Side-chain replacements in a nanobody against a bacterial thioesterase

The starting design is a nanobody that sits across several strands of a bacterial thioesterase and the loops beside them, using its framework as well as its complementarity-determining regions (CDRs). All structures and binding outcomes here are predictions, with no experiment behind them.

Target sequence: MSQPEHLRSDYVHFQPITTRWHDNDLYGHVNNVVYYGFFDSAVNTYLIEVGGLDIHEGEVIGFVVSSSCDYFASIAFPERIEVGLRVSKLGNSSVQYELAIFKQGEDEACAAGRFVHVFVDRASNRPVPIPETLRQALARLLRD

Starting nanobody sequence: EVQLVESGGGLVQAGGSLRLSCVASGIDIEDDIMAWYRQPPGNERDWVATIDDDEGHYADSVKGRFTVSRDNAKNTLYLQMNSLEPEDTATYYCWDVDNDIWGQGTLVTVSS

Folding the sequences together gives this model.
């Protein structure tokens, strides 16, 4: 028996995501490539809205150095979904996110992902310490 | 006491291959996210590759030519570089992302 690992209660923050007509492929389900977009949107929405990330003029940006996704059950437009998010590791310059997709009202994930960001200086691309405001926002999601 | 030491750099002709090593001491890198960065002469340091749970991730400029791997028994990270181009000339750095520890770098020069 495999592990049931990814329950709604395992996550801290939830981002509603609107599925769209064109998210479905010709077989009537959301294409796997689109799942990464849902994760990316959830993470960046949190960083912008809670963390104060300035994607246009900020000196520090997040750079993805690792990403993965496991698929357990299909989703389809027009189902209502949300992305669950937590932080499993918070380093000096890096953060590891744990992510999952849930259908509204369901406790078991349809998919689970892991993203790793390294925060870098926009001009030099060198890794830098996570800015204090971003660190505080990410620390709220910490659940080891 | 804790350090990462790169080796294997040197002069190589375009089209050639090199394998870089990064030996860790004072820490165990088995479960860590590890990365390779490079700094071309007079330019910014650029990401090259990351290994996470034995899966490699690569910058577009090196994809298909470079392979990152590790040998946990030797506590060593590797970068296999094939089909080298003059644009690959740089100092290559090993980085333990989880512990935020950098190596000293090893110079790779690719001649045309």

Residues are numbered sequentially along each chain, without an antibody numbering scheme. On the strands, binder Trp47 lies against target Phe63 and Val65, and binder Trp95 covers target Val118, reaching Ser93 and Pro127 in the loops. Binder Tyr37 and Trp102 also meet that proline. CDR3 supplies a salt bridge from Asp98 to target Lys89 and a hydrogen bond from Asp100 to target Asn92. Every replacement is made in the binder, and each mutant is built from and compared with the best design so far, the incumbent.

1. Predicted affinity for the p.Val97Asn mutant goes down sharply. Val97, in CDR3, only grazes target Ser94 and Val118, yet with asparagine the complex has no reliable pose. A polar amide may be poorly suited to a site beside a hydrophobic valine.

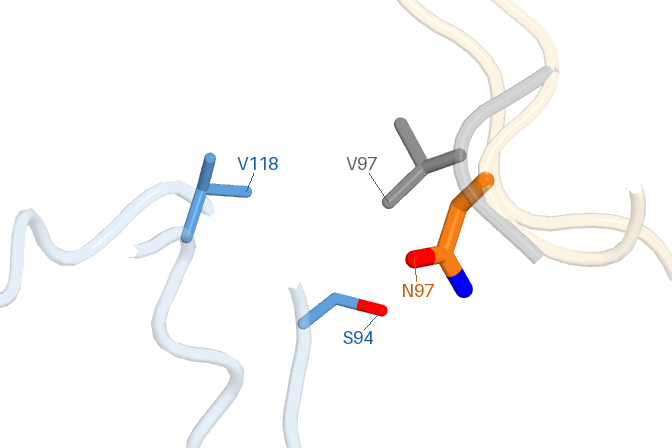
The p.Val97Asn mutant overlaid on the earlier pose, with the old side chain gray, the new one orange, and target Ser94 and Val118 blue. Only one of the repeated predictions is pictured each time, with dashes for its possible hydrogen bonds; a bond that most other predictions lack is treated as absent in the text.

2. With p.Thr50Gly and p.Val97Ala, predicted binding weakens greatly. Thr50, in CDR2, rests on target Val65, and Val97 lies near target Val118. Both replacements remove side-chain bulk, plausibly leaving gaps, but the mutant's placement is uncertain and neither is tested alone.

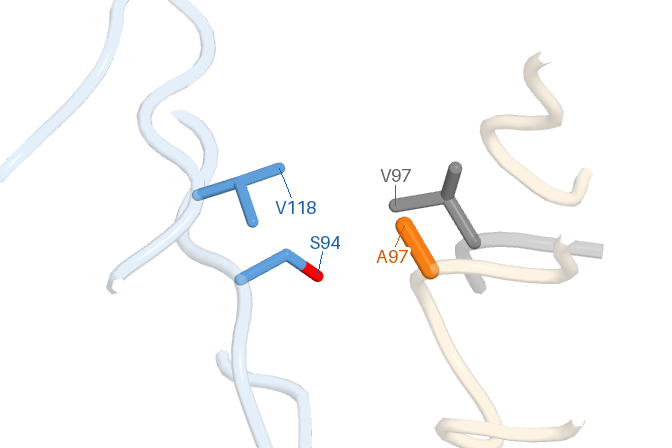
The p.Val97Ala replacement near target Ser94 and Val118.

3. Model output for p.Ile33Asn with p.Asp52Ile is severely impaired binding. Ile33, in CDR1, contacts target Val116, while Asp52, in CDR2, hydrogen-bonds to target Ser66 and forms a salt bridge with Arg114. No dependable pose emerges, perhaps because a nonpolar contact turns polar and a polar one turns nonpolar.

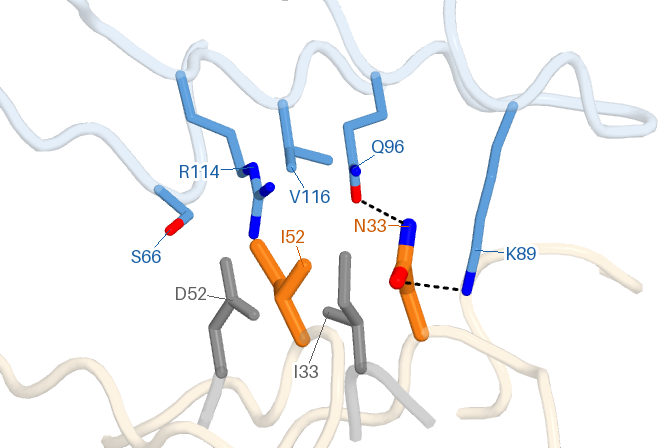
The p.Asp52Ile and p.Ile33Asn replacements among target Ser66, Gln96, Arg114 and Val116.

4. For p.Ile33Val, p.Thr50Ile, p.Asp52Ile and p.His57Gln together, the computed call is strongly unfavorable. The original residues contact target Val116, Val65, Arg114 and Ser66, with His57 in CDR2 hydrogen-bonding to the serine. Isoleucine at 52 cannot keep aspartate's polar bonds, but with the pose unresolved, no single cause can be assigned.

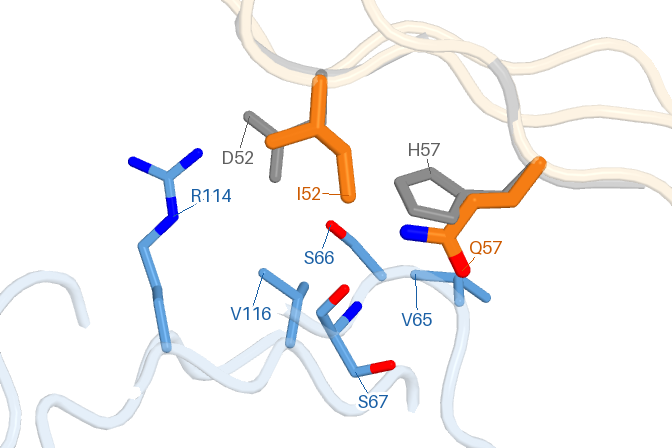
The p.Asp52Ile and p.His57Gln replacements overlaid on the earlier pose near target Val65, Ser66 and Arg114.

5. Modeled affinity after p.Ile33Pro and p.Trp95Tyr stands far below that of the incumbent, and no convincing arrangement is found. Tyrosine offers less surface than the tryptophan spanning target Ser93, Val118 and Pro127. Proline may distort the binder backbone opposite target Val116. Either could account for the loss.

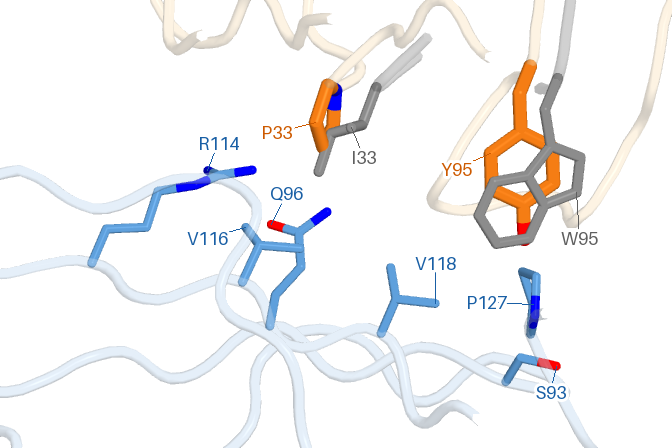
The p.Trp95Tyr and p.Ile33Pro replacements near target Ser93, Val116, Val118 and Pro127.

6. The modeled complex suggests that p.Ile33Tyr loosens binding considerably. This replacement alone is enough to leave the pose in doubt. Isoleucine fits against target Val116, and a long aromatic side chain probably needs more room than the site allows.

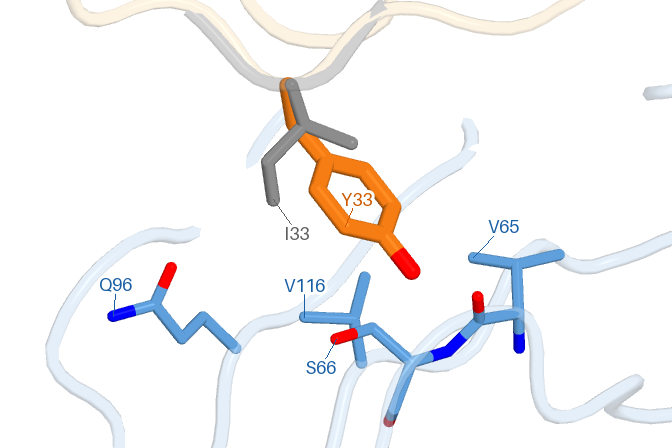
The p.Ile33Tyr replacement overlaid on the earlier pose beside target Gln96 and Val116.

7. Predicted affinity for the p.His57Ala mutant goes down, though less steeply than for the preceding mutants. Histidine both touches and hydrogen-bonds to target Ser66. Alanine has no side-chain group for such a bond, which may explain the decline, although its placement is uncertain.

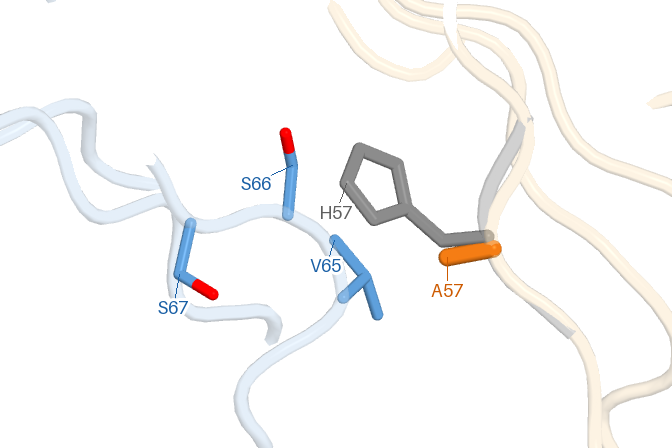
The p.His57Ala replacement opposite target Val65, Ser66 and Ser67.

8. With p.His57Glu, computed binding weakens. Glutamate could in principle accept a hydrogen bond from target Ser66, but no trustworthy pose results. Polarity alone seems insufficient: the site may prefer a neutral side chain that can also donate a bond.

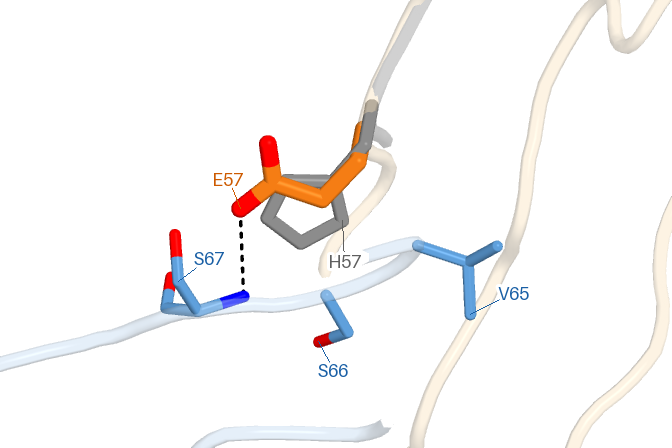
The p.His57Glu replacement opposite target Val65, Ser66 and Ser67.

9. Model output for p.Ile33Leu, p.Asp52Asn, p.Asp98Pro and p.Asp100Ser is heavily impaired binding, without a settled pose. The charges that pair with target Arg114 and Lys89 disappear, and the side chains meeting target Val116 and Asn92 change shape. So broad a disturbance says little about any one replacement.

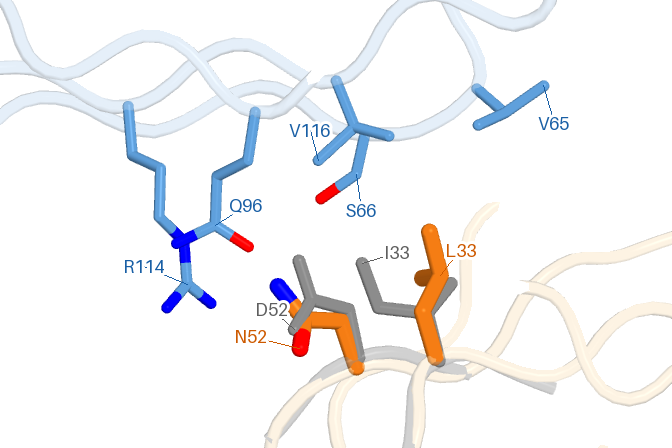
The p.Asp52Asn and p.Ile33Leu replacements overlaid on the earlier pose near target Ser66, Arg114 and Val116.

10. For p.Asp52Lys, p.His57Ala, p.Trp95Leu and p.Val97Ser, the predicted effect is highly unfavorable. Lysine brings positive charge to a position that faced target Arg114, alanine gives up the bond to target Ser66, and leucine and serine offer less cover for target Val118. Each may contribute, but the mutant cannot be placed reliably.

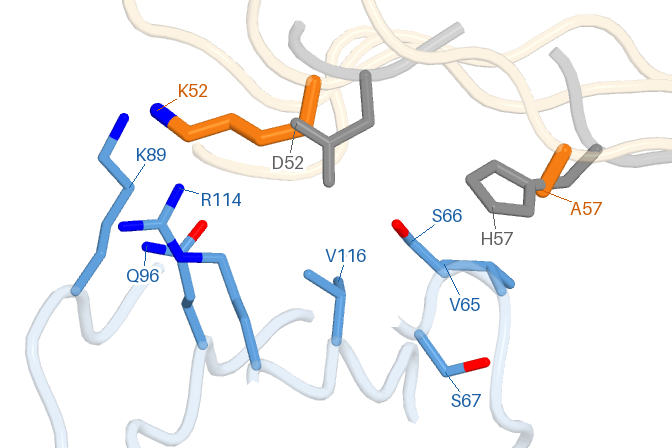
The p.Asp52Lys and p.His57Ala replacements near target Ser66, Ser67 and Arg114.

11. Computed affinity after p.Asp52Glu stands well below the incumbent's, and the pose becomes unreliable. Glutamate keeps the charge and adds just one methylene group. The space by target Ser66 and Arg114 therefore appears sensitive to side-chain length.

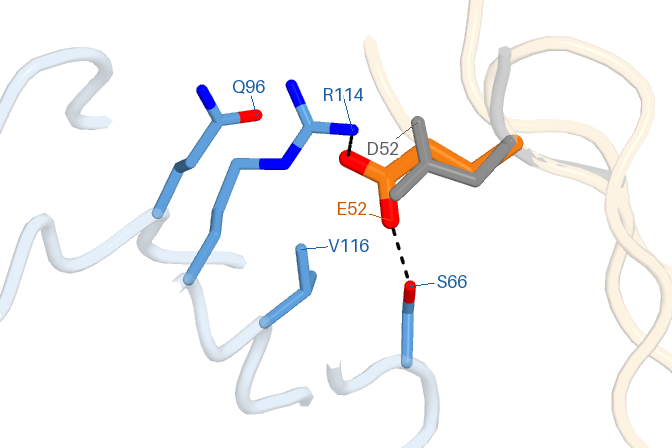
The p.Asp52Glu replacement near target Ser66, Gln96 and Arg114.

12. The modeled complex suggests that p.Glu55Asn with p.His57Asn tightens binding, and this mutant becomes the incumbent. Asn57 keeps the hydrogen bond to target Ser66, packs against Val65 and Ser66, and adds a bond to the Ser67 backbone. Also in CDR2, Asn55 brushes target Ser66 through Ser68, where glutamate had no steady contact. Binder Asp53 gains a salt bridge with target Arg114, while Asp52 loses its packing against Ser66. Short amides, which both donate and accept hydrogen bonds, seem suited to this serine-rich strand, though the two replacements cannot be credited separately.

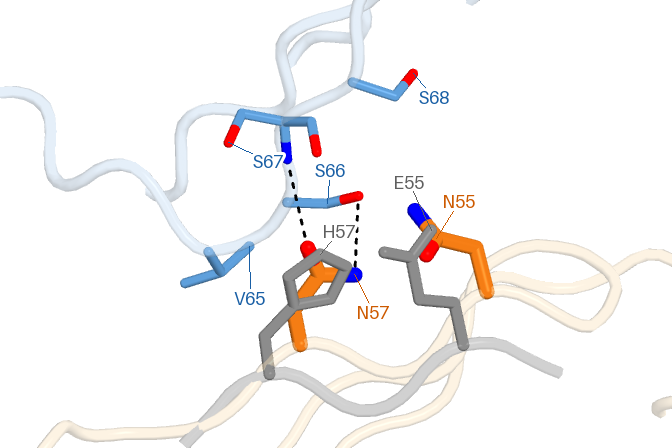
The p.His57Asn and p.Glu55Asn replacements along target Val65, Ser66, Ser67 and Ser68.

13. Predicted affinity for the p.Val97Ile mutant goes up, and the replacement is carried forward. Isoleucine sits against target Val118, which valine scarcely reached. One extra carbon probably improves the hydrophobic fit, consistent with the loss seen for asparagine here.

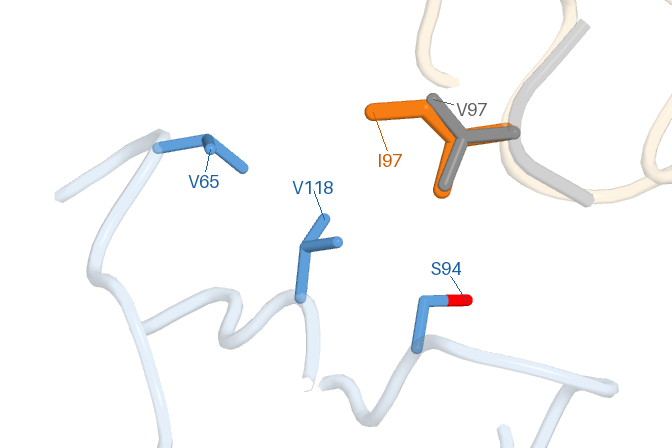
The p.Val97Ile replacement near target Val65, Ser94 and Val118.

14. With p.Ile33Tyr, p.Asp53Tyr, p.Asn55Pro and p.Asp100Arg, modeled binding weakens drastically and no pose is secure. In the incumbent, Asp53 pairs with target Arg114, Asn55 now bonds to the target's Ser67 backbone, and Asp100 bonds to target Asn92. All three are replaced, but tyrosine at 33, opposite target Val116, was already damaging alone and may suffice.

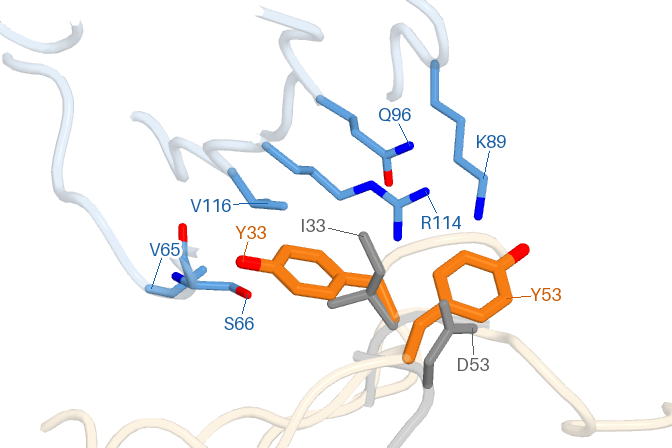
The p.Ile33Tyr and p.Asp53Tyr replacements overlaid on the earlier pose near target Gln96, Arg114 and Val116.

15. Model output for p.Glu30Ser, p.Asp52Asn, p.Asp53Gly and p.Asn99Asp is improved binding, and all four pass into the new incumbent. Asn52 hydrogen-bonds to target Gln96 in place of aspartate's bond to Ser66, and both salt bridges to target Arg114 are lost. Gly53 has no steady contact, and positions 30 and 99 have none before or after. Binder Ile33 gains packing against target Gln96, and Asn55 gains a bond to target Ser66. These new contacts may outweigh the salt bridges, though no replacement is isolated. The result also shows that p.Asp52Asn, part of mutant 9, is acceptable in another setting.

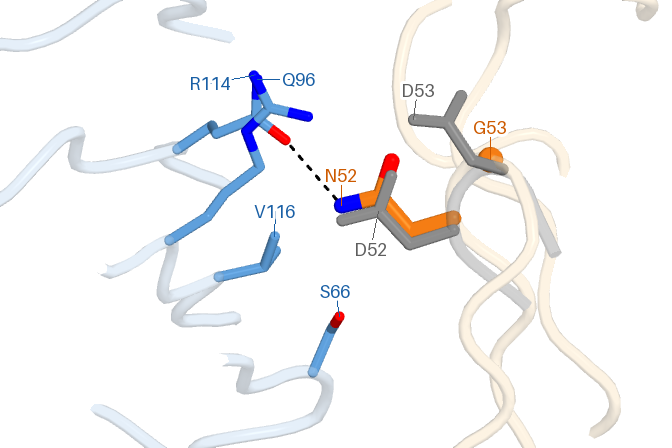
The p.Asp52Asn and p.Asp53Gly replacements near target Ser66, Gln96 and Arg114.

16. For p.Asp32Asn with p.Trp95Arg, the computed verdict is strongly unfavorable, with no credible pose. Asp32, in CDR1, only skims target Lys89, whereas Trp95 covers target Ser93, Val118 and Pro127. Putting a flexible, charged side chain on that largely nonpolar patch is the likelier cause, though this remains an inference.

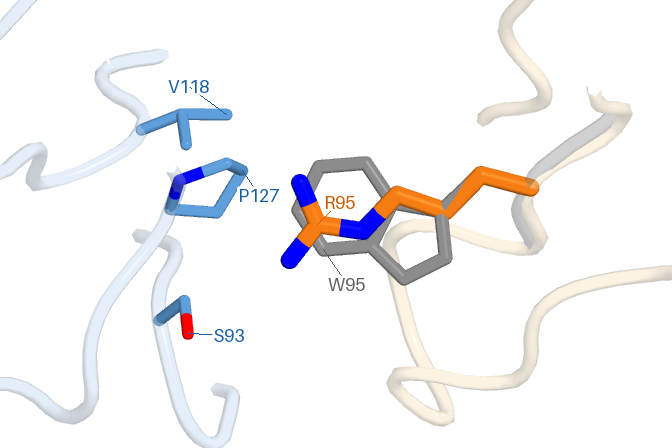
The p.Trp95Arg replacement overlaid on the earlier pose near target Ser93, Val118 and Pro127.

17. Predicted affinity after p.Ile33Glu, p.Asn52Gln, p.Asn55Ser and p.Ile97Gln stands far below the incumbent's, and the orientation is unclear. Polar groups displace Ile33, which rests on target Gln96 and Val116, and Ile97, by now only lightly touching target Val65, Ser94 and Val118. Changing the lengths of both asparagines may also disrupt their bonds to target Gln96, Ser66 and Ser67.

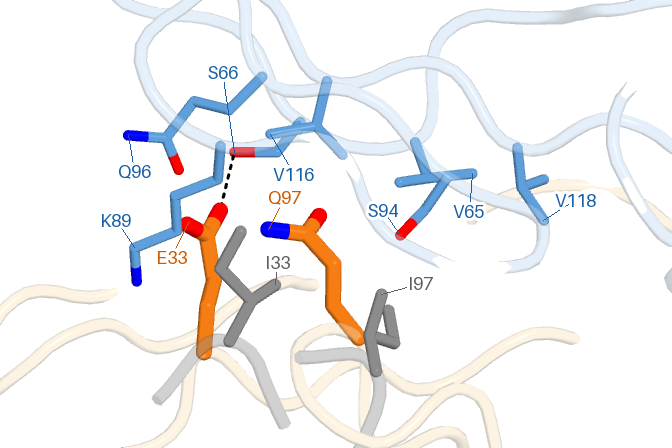
The p.Ile97Gln and p.Ile33Glu replacements among target Val65, Gln96, Val116 and Val118.

The best design is mutant 15, which carries p.Glu30Ser, p.Asp52Asn, p.Asp53Gly, p.Glu55Asn, p.His57Asn, p.Val97Ile and p.Asn99Asp. It has a confidently modeled interface and is predicted to bind far better than the starting design.

Final nanobody sequence: EVQLVESGGGLVQAGGSLRLSCVASGIDISDDIMAWYRQPPGNERDWVATINGDNGNYADSVKGRFTVSRDNAKNTLYLQMNSLEPEDTATYYCWDIDDDIWGQGTLVTVSS

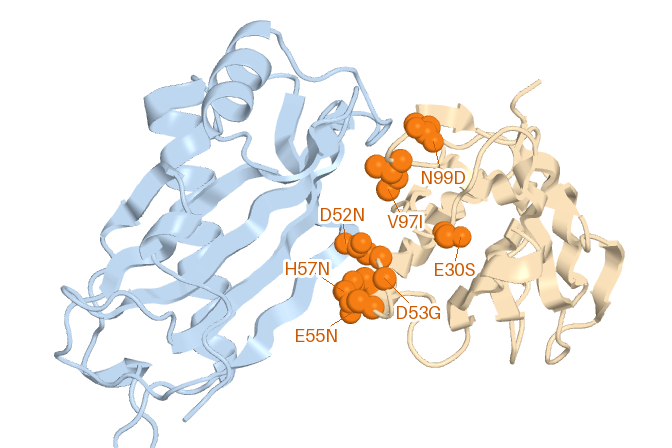
The whole final complex, with the target pale blue, the binder pale orange and the side chains that differ from the start as orange spheres.

For this target, the predictions favor closely fitted hydrophobic side chains over the exposed valines: binder Ile33 against target Val116, and Trp95 and Ile97 by target Val118. Binder Trp47 and Thr50 cover target Val65, while Tyr37 and Trp102 join Trp95 around target Pro127, although the framework contacts are never varied.

Beside this patch, the predictions favor short neutral amides, with binder Asn55 and Asn57 bonding to target Ser66 and the Ser67 backbone, and Asn52 to target Gln96. Binder Asp98 and Asp100 keep their links to target Lys89 and Asn92, but salt bridges to target Arg114 appear dispensable.

The clearest changes to avoid in the binder, each predicted to be harmful alone, are tyrosine at 33, the longer glutamate at 52, alanine or glutamate at 57, and the polar asparagine at 97. Replacing Trp95 also looks risky, although that evidence comes only from combined replacements.